The target is a phage tail assembly chaperone from Acinetobacter tandoii.

Target sequence: MNTANAIALPNLASLFLAAADNREIETHEIEGLGKVGIKKLSIAARDEWVASEKHSTICLLQNAVCDPDTGSLVLKEIELERLKELPTTIVDSLIEKIFKHNGMKTVKDLREEQQSEELKNSKADQS

Starting nanobody, numbered sequentially along the chain: QVQLVESGGGSVQPGGSLRLSCVVSGYTSSIKTVGWFRQVPGKGLEWVSGIVRNLGYVYYADSVKGRFTISQDNAKNTVYLQMNSLKPEDTAMYYCAAAKEYPYGGSDYDYWGKGTQVTVSS

Here is the predicted structure of the unmutated complex.
Amino acid sequence: MNTANAIALPNLASLFLAAADNREIETHEIEGLGKVGIKKLSIAARDEWVASEKHSTICLLQNAVCDPDTGSLVLKEIELERLKELPTTIVDSLIEKIFKHNGMKTVKDLREEQQSEELKNSKADQS
Amino acid sequence: QVQLVESGGGSVQPGGSLRLSCVVSGYTSSIKTVGWFRQVPGKGLEWVSGIVRNLGYVYYADSVKGRFTISQDNAKNTVYLQMNSLKPEDTAMYYCAAAKEYPYGGSDYDYWGKGTQVTVSS
């Protein structure tokens, strides 16, 4: 028996680990910053955000803003007090991208979805 | 000094509807998020819904999704909660809260209203 040369086939568990390690990144050009990555939030990051008692904005930034090439969450290396000094226009832009990348819906999005569904149902009733 | 005033509470039969209003006054330009919370006496505070005023994003707790709709009229500095298909378990004191940040359902809210009672009984 040669266990040192065994070739492991992918299994379902390893596919879940790969999905966790390779969360989708969108790259955005941000005025004044250059290229910035926005990473899908993990379950742990979402739970941290949901439970946050302070600094919920920085919680989102630190768990989503990344190096677009490596996926490293680069804002986790910056102390809280320095992150508080970021311009609000930059912060609001990044938050919007985080929300959109994570599938959050606006009032406008929901109205458009409702209108599309109503049109489809009305046309079906006529047929 | 931000102030929040809820209204629209009352008594309704199961299956009925109510519309809650939250009027936000004071330094409203700093407010990013408005949320609705509810509390049954003797129970903890439960997050219900939230809206990001400047970006338009809306969120709902699973227990109310599909039945409740949050909206806003920025000209009136008012956030609404339309509550349809009400159930006895929706009976609670409803609070609106405002944040200068982007909380989801946590306690990172800076300002709180005094609440409006909703009672759903058969």

All structures here are computed, and every statement about binding is a prediction drawn from a modeled interface, not a measurement.

## Step 1: Ser107 in CDR3

S107H is predicted to strengthen binding. The binder's Ser107 rests only against target Glu53, a loop residue. Histidine keeps that contact and also reaches Ala51 in the adjoining helix, so the ring probably helps by covering surface that serine is too small to reach. This design becomes the current lead.

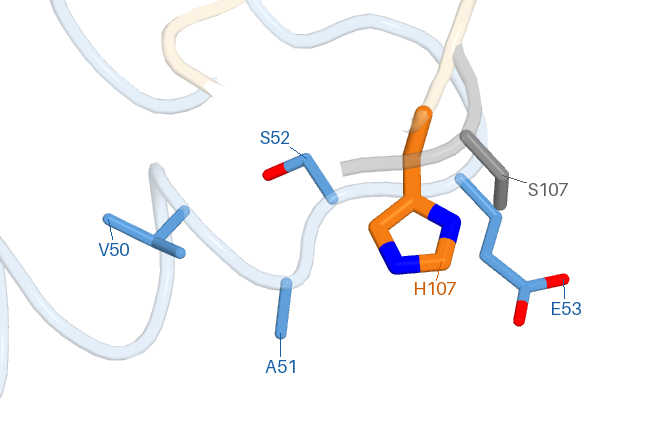
S107H beside target Ala51 and Glu53, with the old side chain in gray, the new one in orange and target residues in blue. Dashes in these pictures mark polar contacts in a single prediction; a bond that most other predictions lack is treated as absent in the text.

## Step 2: Tyr59 and Tyr102

With Y59F and Y102V, the nanobody is far less likely to bind, by the model, and cannot be placed reliably on the target. In the current lead, CDR2's Tyr59 touches target Met104. CDR3's Tyr102 lies against target Thr57, Ile95 and Phe99, hydrogen-bonds to Asp92, and makes backbone hydrogen bonds with Trp49 and Thr57. Valine gives up both ring and hydroxyl, making it the likelier culprit, but this pair cannot settle that.

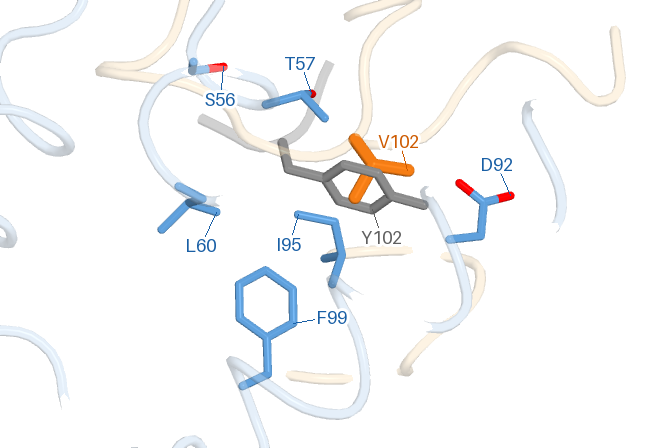
Y102V, laid onto the earlier pose, near target Thr57, Asp92, Ile95 and Phe99.

## Step 3: Tyr59 and His107

Y59D with H107Y is computed to be unfavorable. The binder's Asp59 loses the contact with target Met104 and only grazes Arg46. Its Tyr107 merely brushes target Ser52 and Glu53, where histidine sat against Ala51 and Glu53. Both positions lose packing, so either edit could be responsible, and the current lead stays.

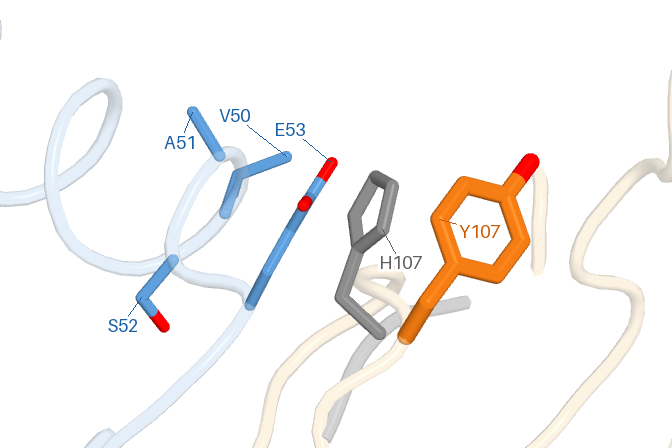
H107Y next to target Ala51, Ser52 and Glu53.

## Step 4: Asp108 in CDR3

Predicted affinity is much lower with D108T. The binder's Asp108 nestles against target Glu53, Lys54 and Ser56, hydrogen-bonding to the backbone of His55 and Ser56 and to the Ser56 side chain. A carboxylate suits this spot, where a loop runs into a helix and backbone NH groups tend to need partners.

Threonine keeps only the Glu53 contact, and binder Tyr102 loses its backbone bond to target Thr57. Binder Glu101 picks up hydrogen bonds to target Ser56, apparently too little compensation.

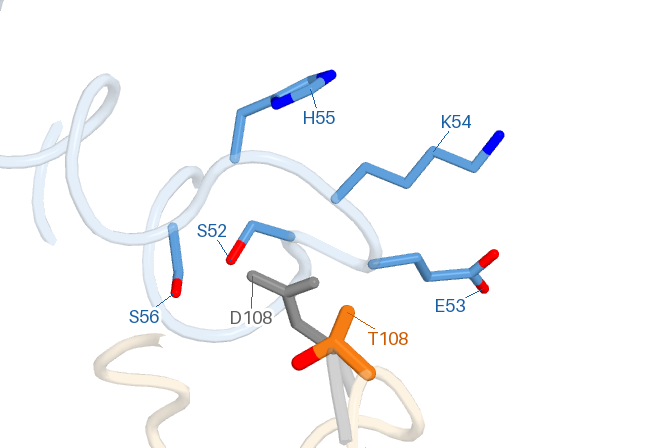
D108T beside the target stretch from Ser52 to Ser56.

## Step 5: Tyr102 in CDR3

Y102K is predicted to weaken binding sharply, and no dependable pose emerges. Lysine could in principle pair with target Asp92, the tyrosine's hydrogen-bond partner. However, it would put a flexible, charged chain where a flat ring lay against target Ile95 and Phe99, which is probably a poor trade.

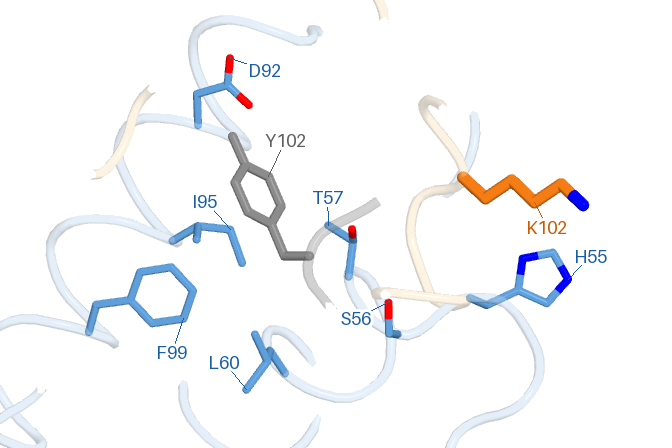
Y102K, superimposed on the earlier pose, among target Thr57, Asp92, Ile95 and Phe99.

## Step 6: Leu55 in CDR2

L55F leaves predicted affinity about the same. The binder's Leu55 lies on a target helix at Glu96 and Phe99, while phenylalanine keeps Glu96 and exchanges Phe99 for Asp92. There seems to be room for a ring here, but no advantage to it, so the current lead keeps leucine.

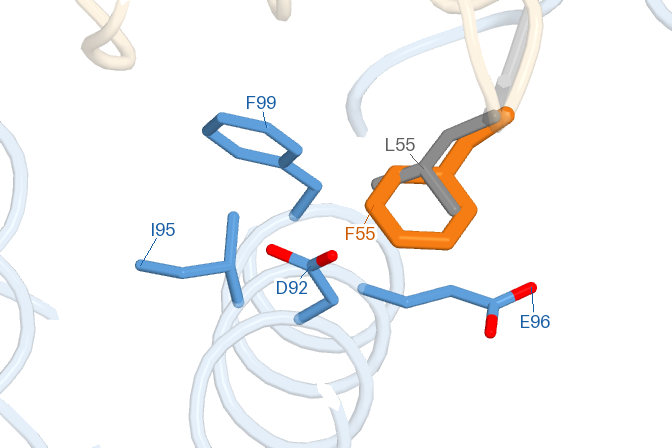
L55F against target Asp92, Glu96 and Phe99.

## Step 7: Gly56 in CDR2

G56F makes the nanobody less likely to bind, by the model. Binder Gly56 forms a backbone-to-backbone hydrogen bond with target Val107, and phenylalanine keeps it without adding any packing. The contacts therefore don't explain the loss. One possibility is that this part of the loop needs a backbone shape that comes most easily to glycine.

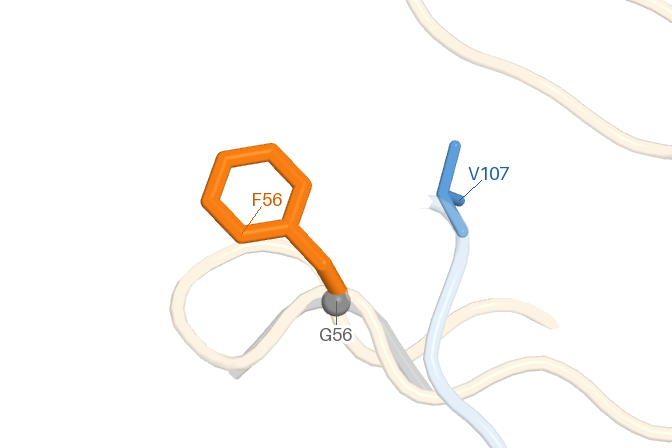
G56F next to target Val107.

## Step 8: Tyr104 in CDR3

Y104R lowers predicted affinity. The binder's Tyr104 rests on target Trp49 and Val50 and hydrogen-bonds to Arg46. Arginine preserves the packing but loses the hydrogen bond. It also brings a positive charge toward a target arginine, which plausibly makes it a worse fit than the neutral ring.

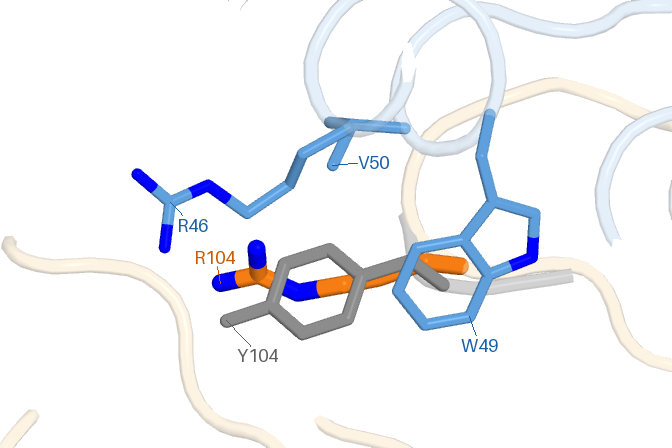
Y104R with target Arg46, Trp49 and Val50.

## Step 9: Tyr102 again

Y102L is computed to be strongly unfavorable, and the model finds no convincing placement for the nanobody. Leucine is hydrophobic enough for target Ile95 and Phe99, but it is not flat and cannot hydrogen-bond to Asp92. Taken with the valine and lysine variants, this suggests that the site wants tyrosine's combination of ring and polar tip. These edits cannot say which feature matters more.

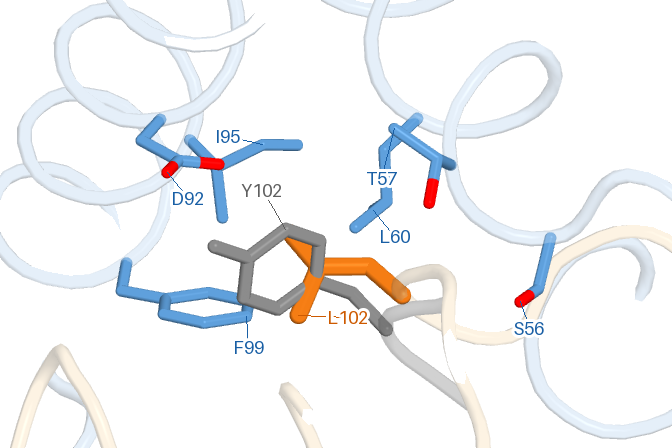
Y102L, overlaid on the earlier pose, near target Thr57, Asp92, Ile95 and Phe99.

## Step 10: Leu55 again

Predicted affinity falls steeply with L55I. The binder's Ile55 still touches target Glu96 but no longer Phe99. That alone is a weak explanation, since phenylalanine also gave up Phe99 at no apparent cost. Unlike leucine and phenylalanine, isoleucine branches at the beta carbon, right beside the backbone, and this may disturb the CDR2 loop.

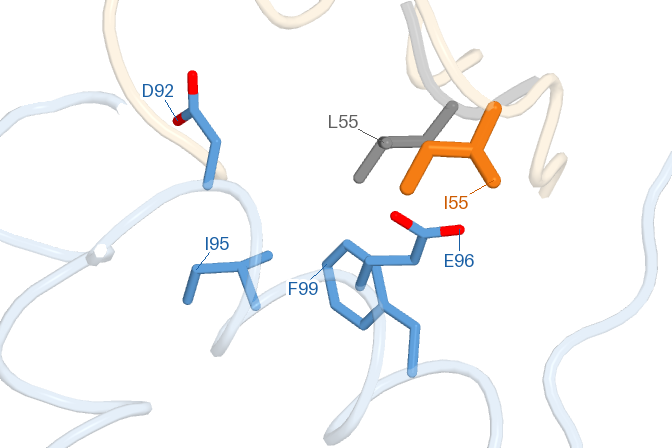
L55I facing target Glu96 and Phe99.

## Step 11: Another residue at position 55

L55T is predicted to weaken binding greatly. Threonine leaves target Glu96 and Phe99 and makes only glancing contact with Thr106 and Val107. Over in CDR3, binder Glu101 loses its hydrogen bond to the target's Thr57 side chain. Threonine is beta-branched like isoleucine, which supports the idea that shape near the backbone matters here, though its smaller size and polarity may add to the cost.

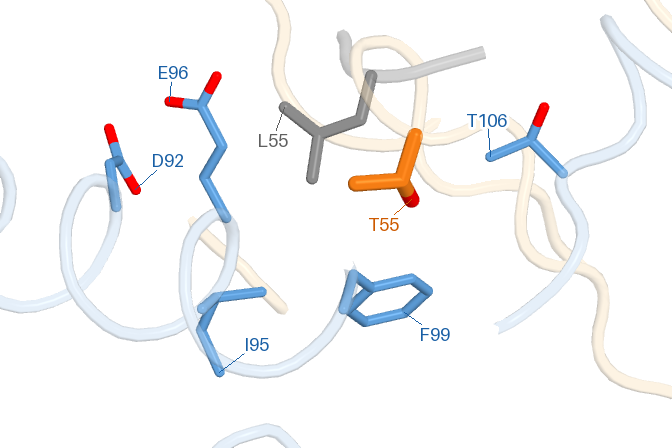
L55T with target Glu96, Phe99 and Thr106.

## Step 12: Tyr104 and Asp108

Combining Y104R and D108A leaves the nanobody much less likely to bind, by the model. The binder's Arg104 stays on target Trp49 and Val50 but sits close to the like-charged Arg46. Its Ala108 touches only target Glu53, with none of the aspartate's hydrogen bonds, and its Glu101 loses the bond to the target's Thr57 side chain.

Some packing appears in CDR2, with Tyr57 reaching target Glu96 and Lys100 and Tyr59 reaching Trp49. Even so, the predicted loss exceeds that of Y104R alone, suggesting that removing the carboxylate adds its own penalty.

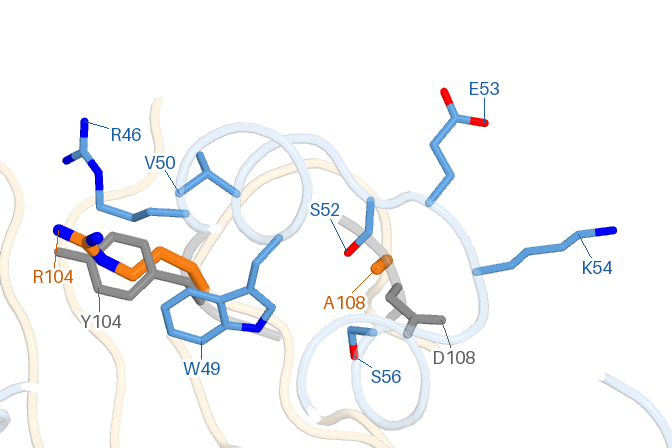
Y104R and D108A, with target Arg46, Trp49, Val50, Glu53, Lys54 and Ser56.

## Step 13: Tyr57 and Tyr59 in CDR2

Y57F with Y59F is computed to be favorable. The binder's Phe57 keeps the tyrosine's contacts with target Phe99, Met104, Lys105 and Thr106 and adds Glu96 and Lys100. Its Phe59 extends from target Met104 to Trp49 and Phe99, while its Leu55 slips off target Phe99.

Neither tyrosine was hydrogen-bonding to the target, so dropping the hydroxyls may let the rings settle closer on this largely hydrophobic patch. The credit belongs to the pair, and both edits enter the current lead. The result also points toward Y102V as the trouble in step 2.

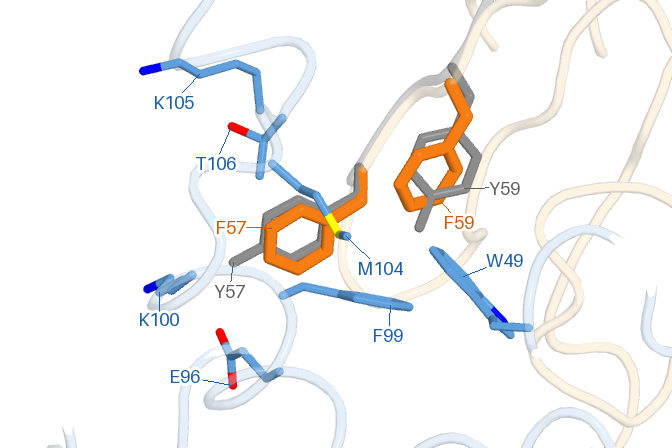
Y57F and Y59F against target Trp49, Glu96, Phe99, Lys100 and Met104.

## Step 14: Val58 and Glu101

With V58T and E101P, predicted affinity is far lower and the model cannot settle on a pose. CDR2's Val58 had paired backbone to backbone with target Lys105. CDR3's Glu101 had leaned on target His55 and hydrogen-bonded to Thr57 and to the backbone of Ser56 and Thr57. Threonine could in principle keep a backbone bond, whereas proline removes the carboxylate and constrains the loop. That makes E101P the stronger suspect, although neither edit is tested alone.

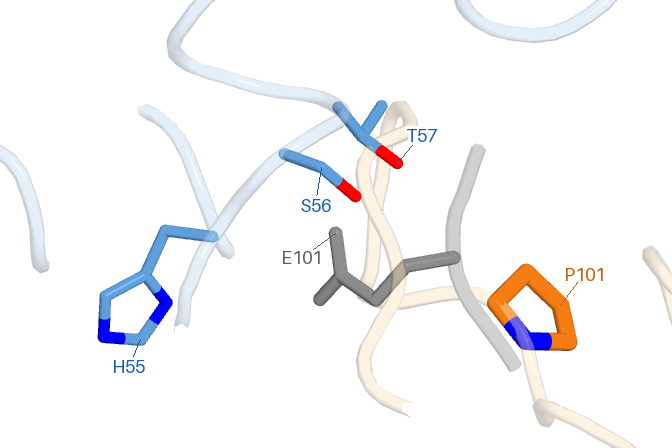
E101P, placed on the earlier pose, beside target His55, Ser56 and Thr57.

## Step 15: Val52 and Asp108

V52L plus D108E is predicted to weaken binding. In CDR2, Leu52 presses on target Phe99, which valine only skimmed, but binder Phe59 loses its own contact with that residue. The larger leucine may be crowding it out. The binder's Glu108 retains the aspartate's contacts and adds a hydrogen bond to the backbone of target Lys54. The current lead is unchanged.

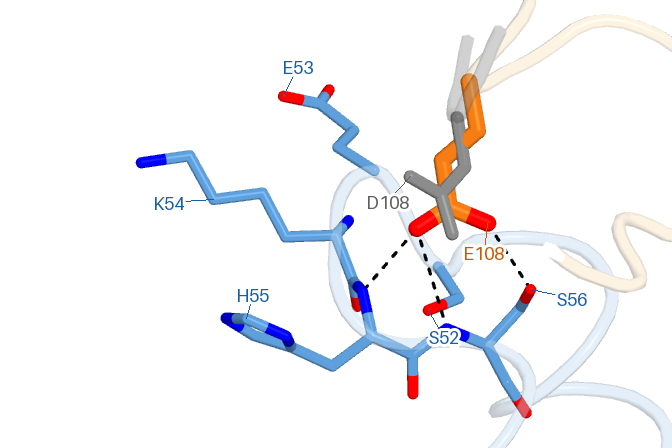
D108E alongside target Glu53, Lys54, His55 and Ser56.

## Step 16: Position 108 on its own

D108E alone is computed to be about neutral. Glutamate again keeps the aspartate's contacts and reaches the backbone of target Lys54, while binder Tyr102 loses its backbone bond to target Thr57. Either acid seems to serve, unlike threonine or alanine, and the current lead keeps aspartate. By inference, the loss in step 15 comes from V52L or from combining the two edits.

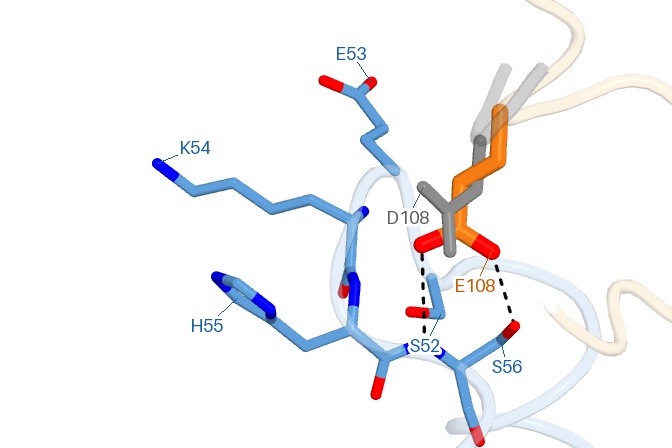
D108E as a single edit, by the target stretch from Ser52 to Ser56.

## Step 17: Ala99 in CDR3

Predicted affinity is higher with A99S, and the edit is kept. Neither alanine nor serine at this binder position makes a lasting contact with the target, so the contacts offer no explanation. The hydroxyl might help support the shape of CDR3, but that is a guess.

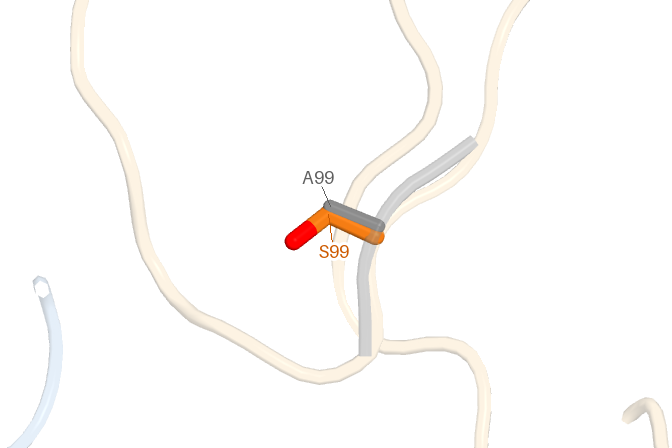
A99S, with no target residue close enough to be drawn.

## What the predictions favor

The best design overall carries Y57F, Y59F, A99S and S107H. It is far more likely to bind than the starting nanobody, by the model, and its interface is predicted with confidence.

Final sequence: QVQLVESGGGSVQPGGSLRLSCVVSGYTSSIKTVGWFRQVPGKGLEWVSGIVRNLGFVFYADSVKGRFTISQDNAKNTVYLQMNSLKPEDTAMYYCAASKEYPYGGHDYDYWGKGTQVTVSS

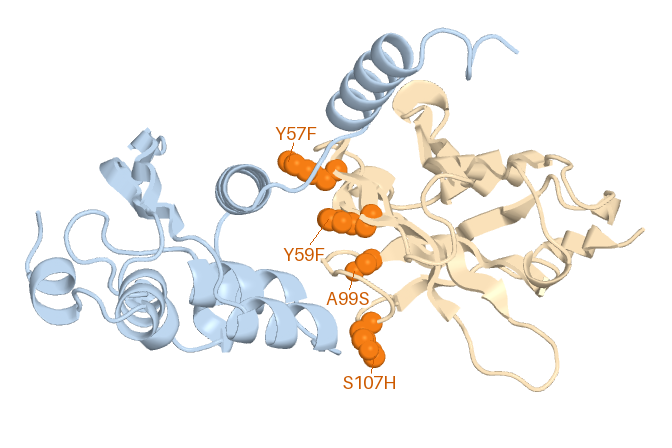
The whole final complex, with the target in pale blue, the binder in pale orange and side chains that differ from the start as orange spheres.

In CDR3, the predictions favor tyrosine at 102, with its ring on target Thr57, Ile95 and Phe99 and a hydrogen bond to Asp92. They favor an acid at 108, either aspartate or glutamate, to engage the target backbone around His55 and Ser56. Glu101 supplies hydrogen bonds at neighboring target Thr57, though its importance is never isolated. Binder Tyr104 covers target Trp49 and Val50, histidine at 107 reaches target Ala51 and Glu53, and serine is preferred at 99 despite lying off the interface.

In CDR2, they favor phenylalanines together at 57 and 59, covering target Phe99 and Met104, and leucine or phenylalanine at 55, against target Glu96. The binder's Gly56 and Val58 hold backbone hydrogen bonds with target Val107 and Lys105, respectively. CDR1's Lys32 forms a salt bridge with target Asp92 in both the starting and final designs, but no edit tests it.

On the binder, the predictions argue against replacing Tyr102 with an aliphatic or charged residue, removing the acid at 108, or placing a beta-branched residue at 55. They also disfavor arginine at 104, near target Arg46, and a bulky ring at 56, with less direct evidence against leucine at 52 and proline at 101.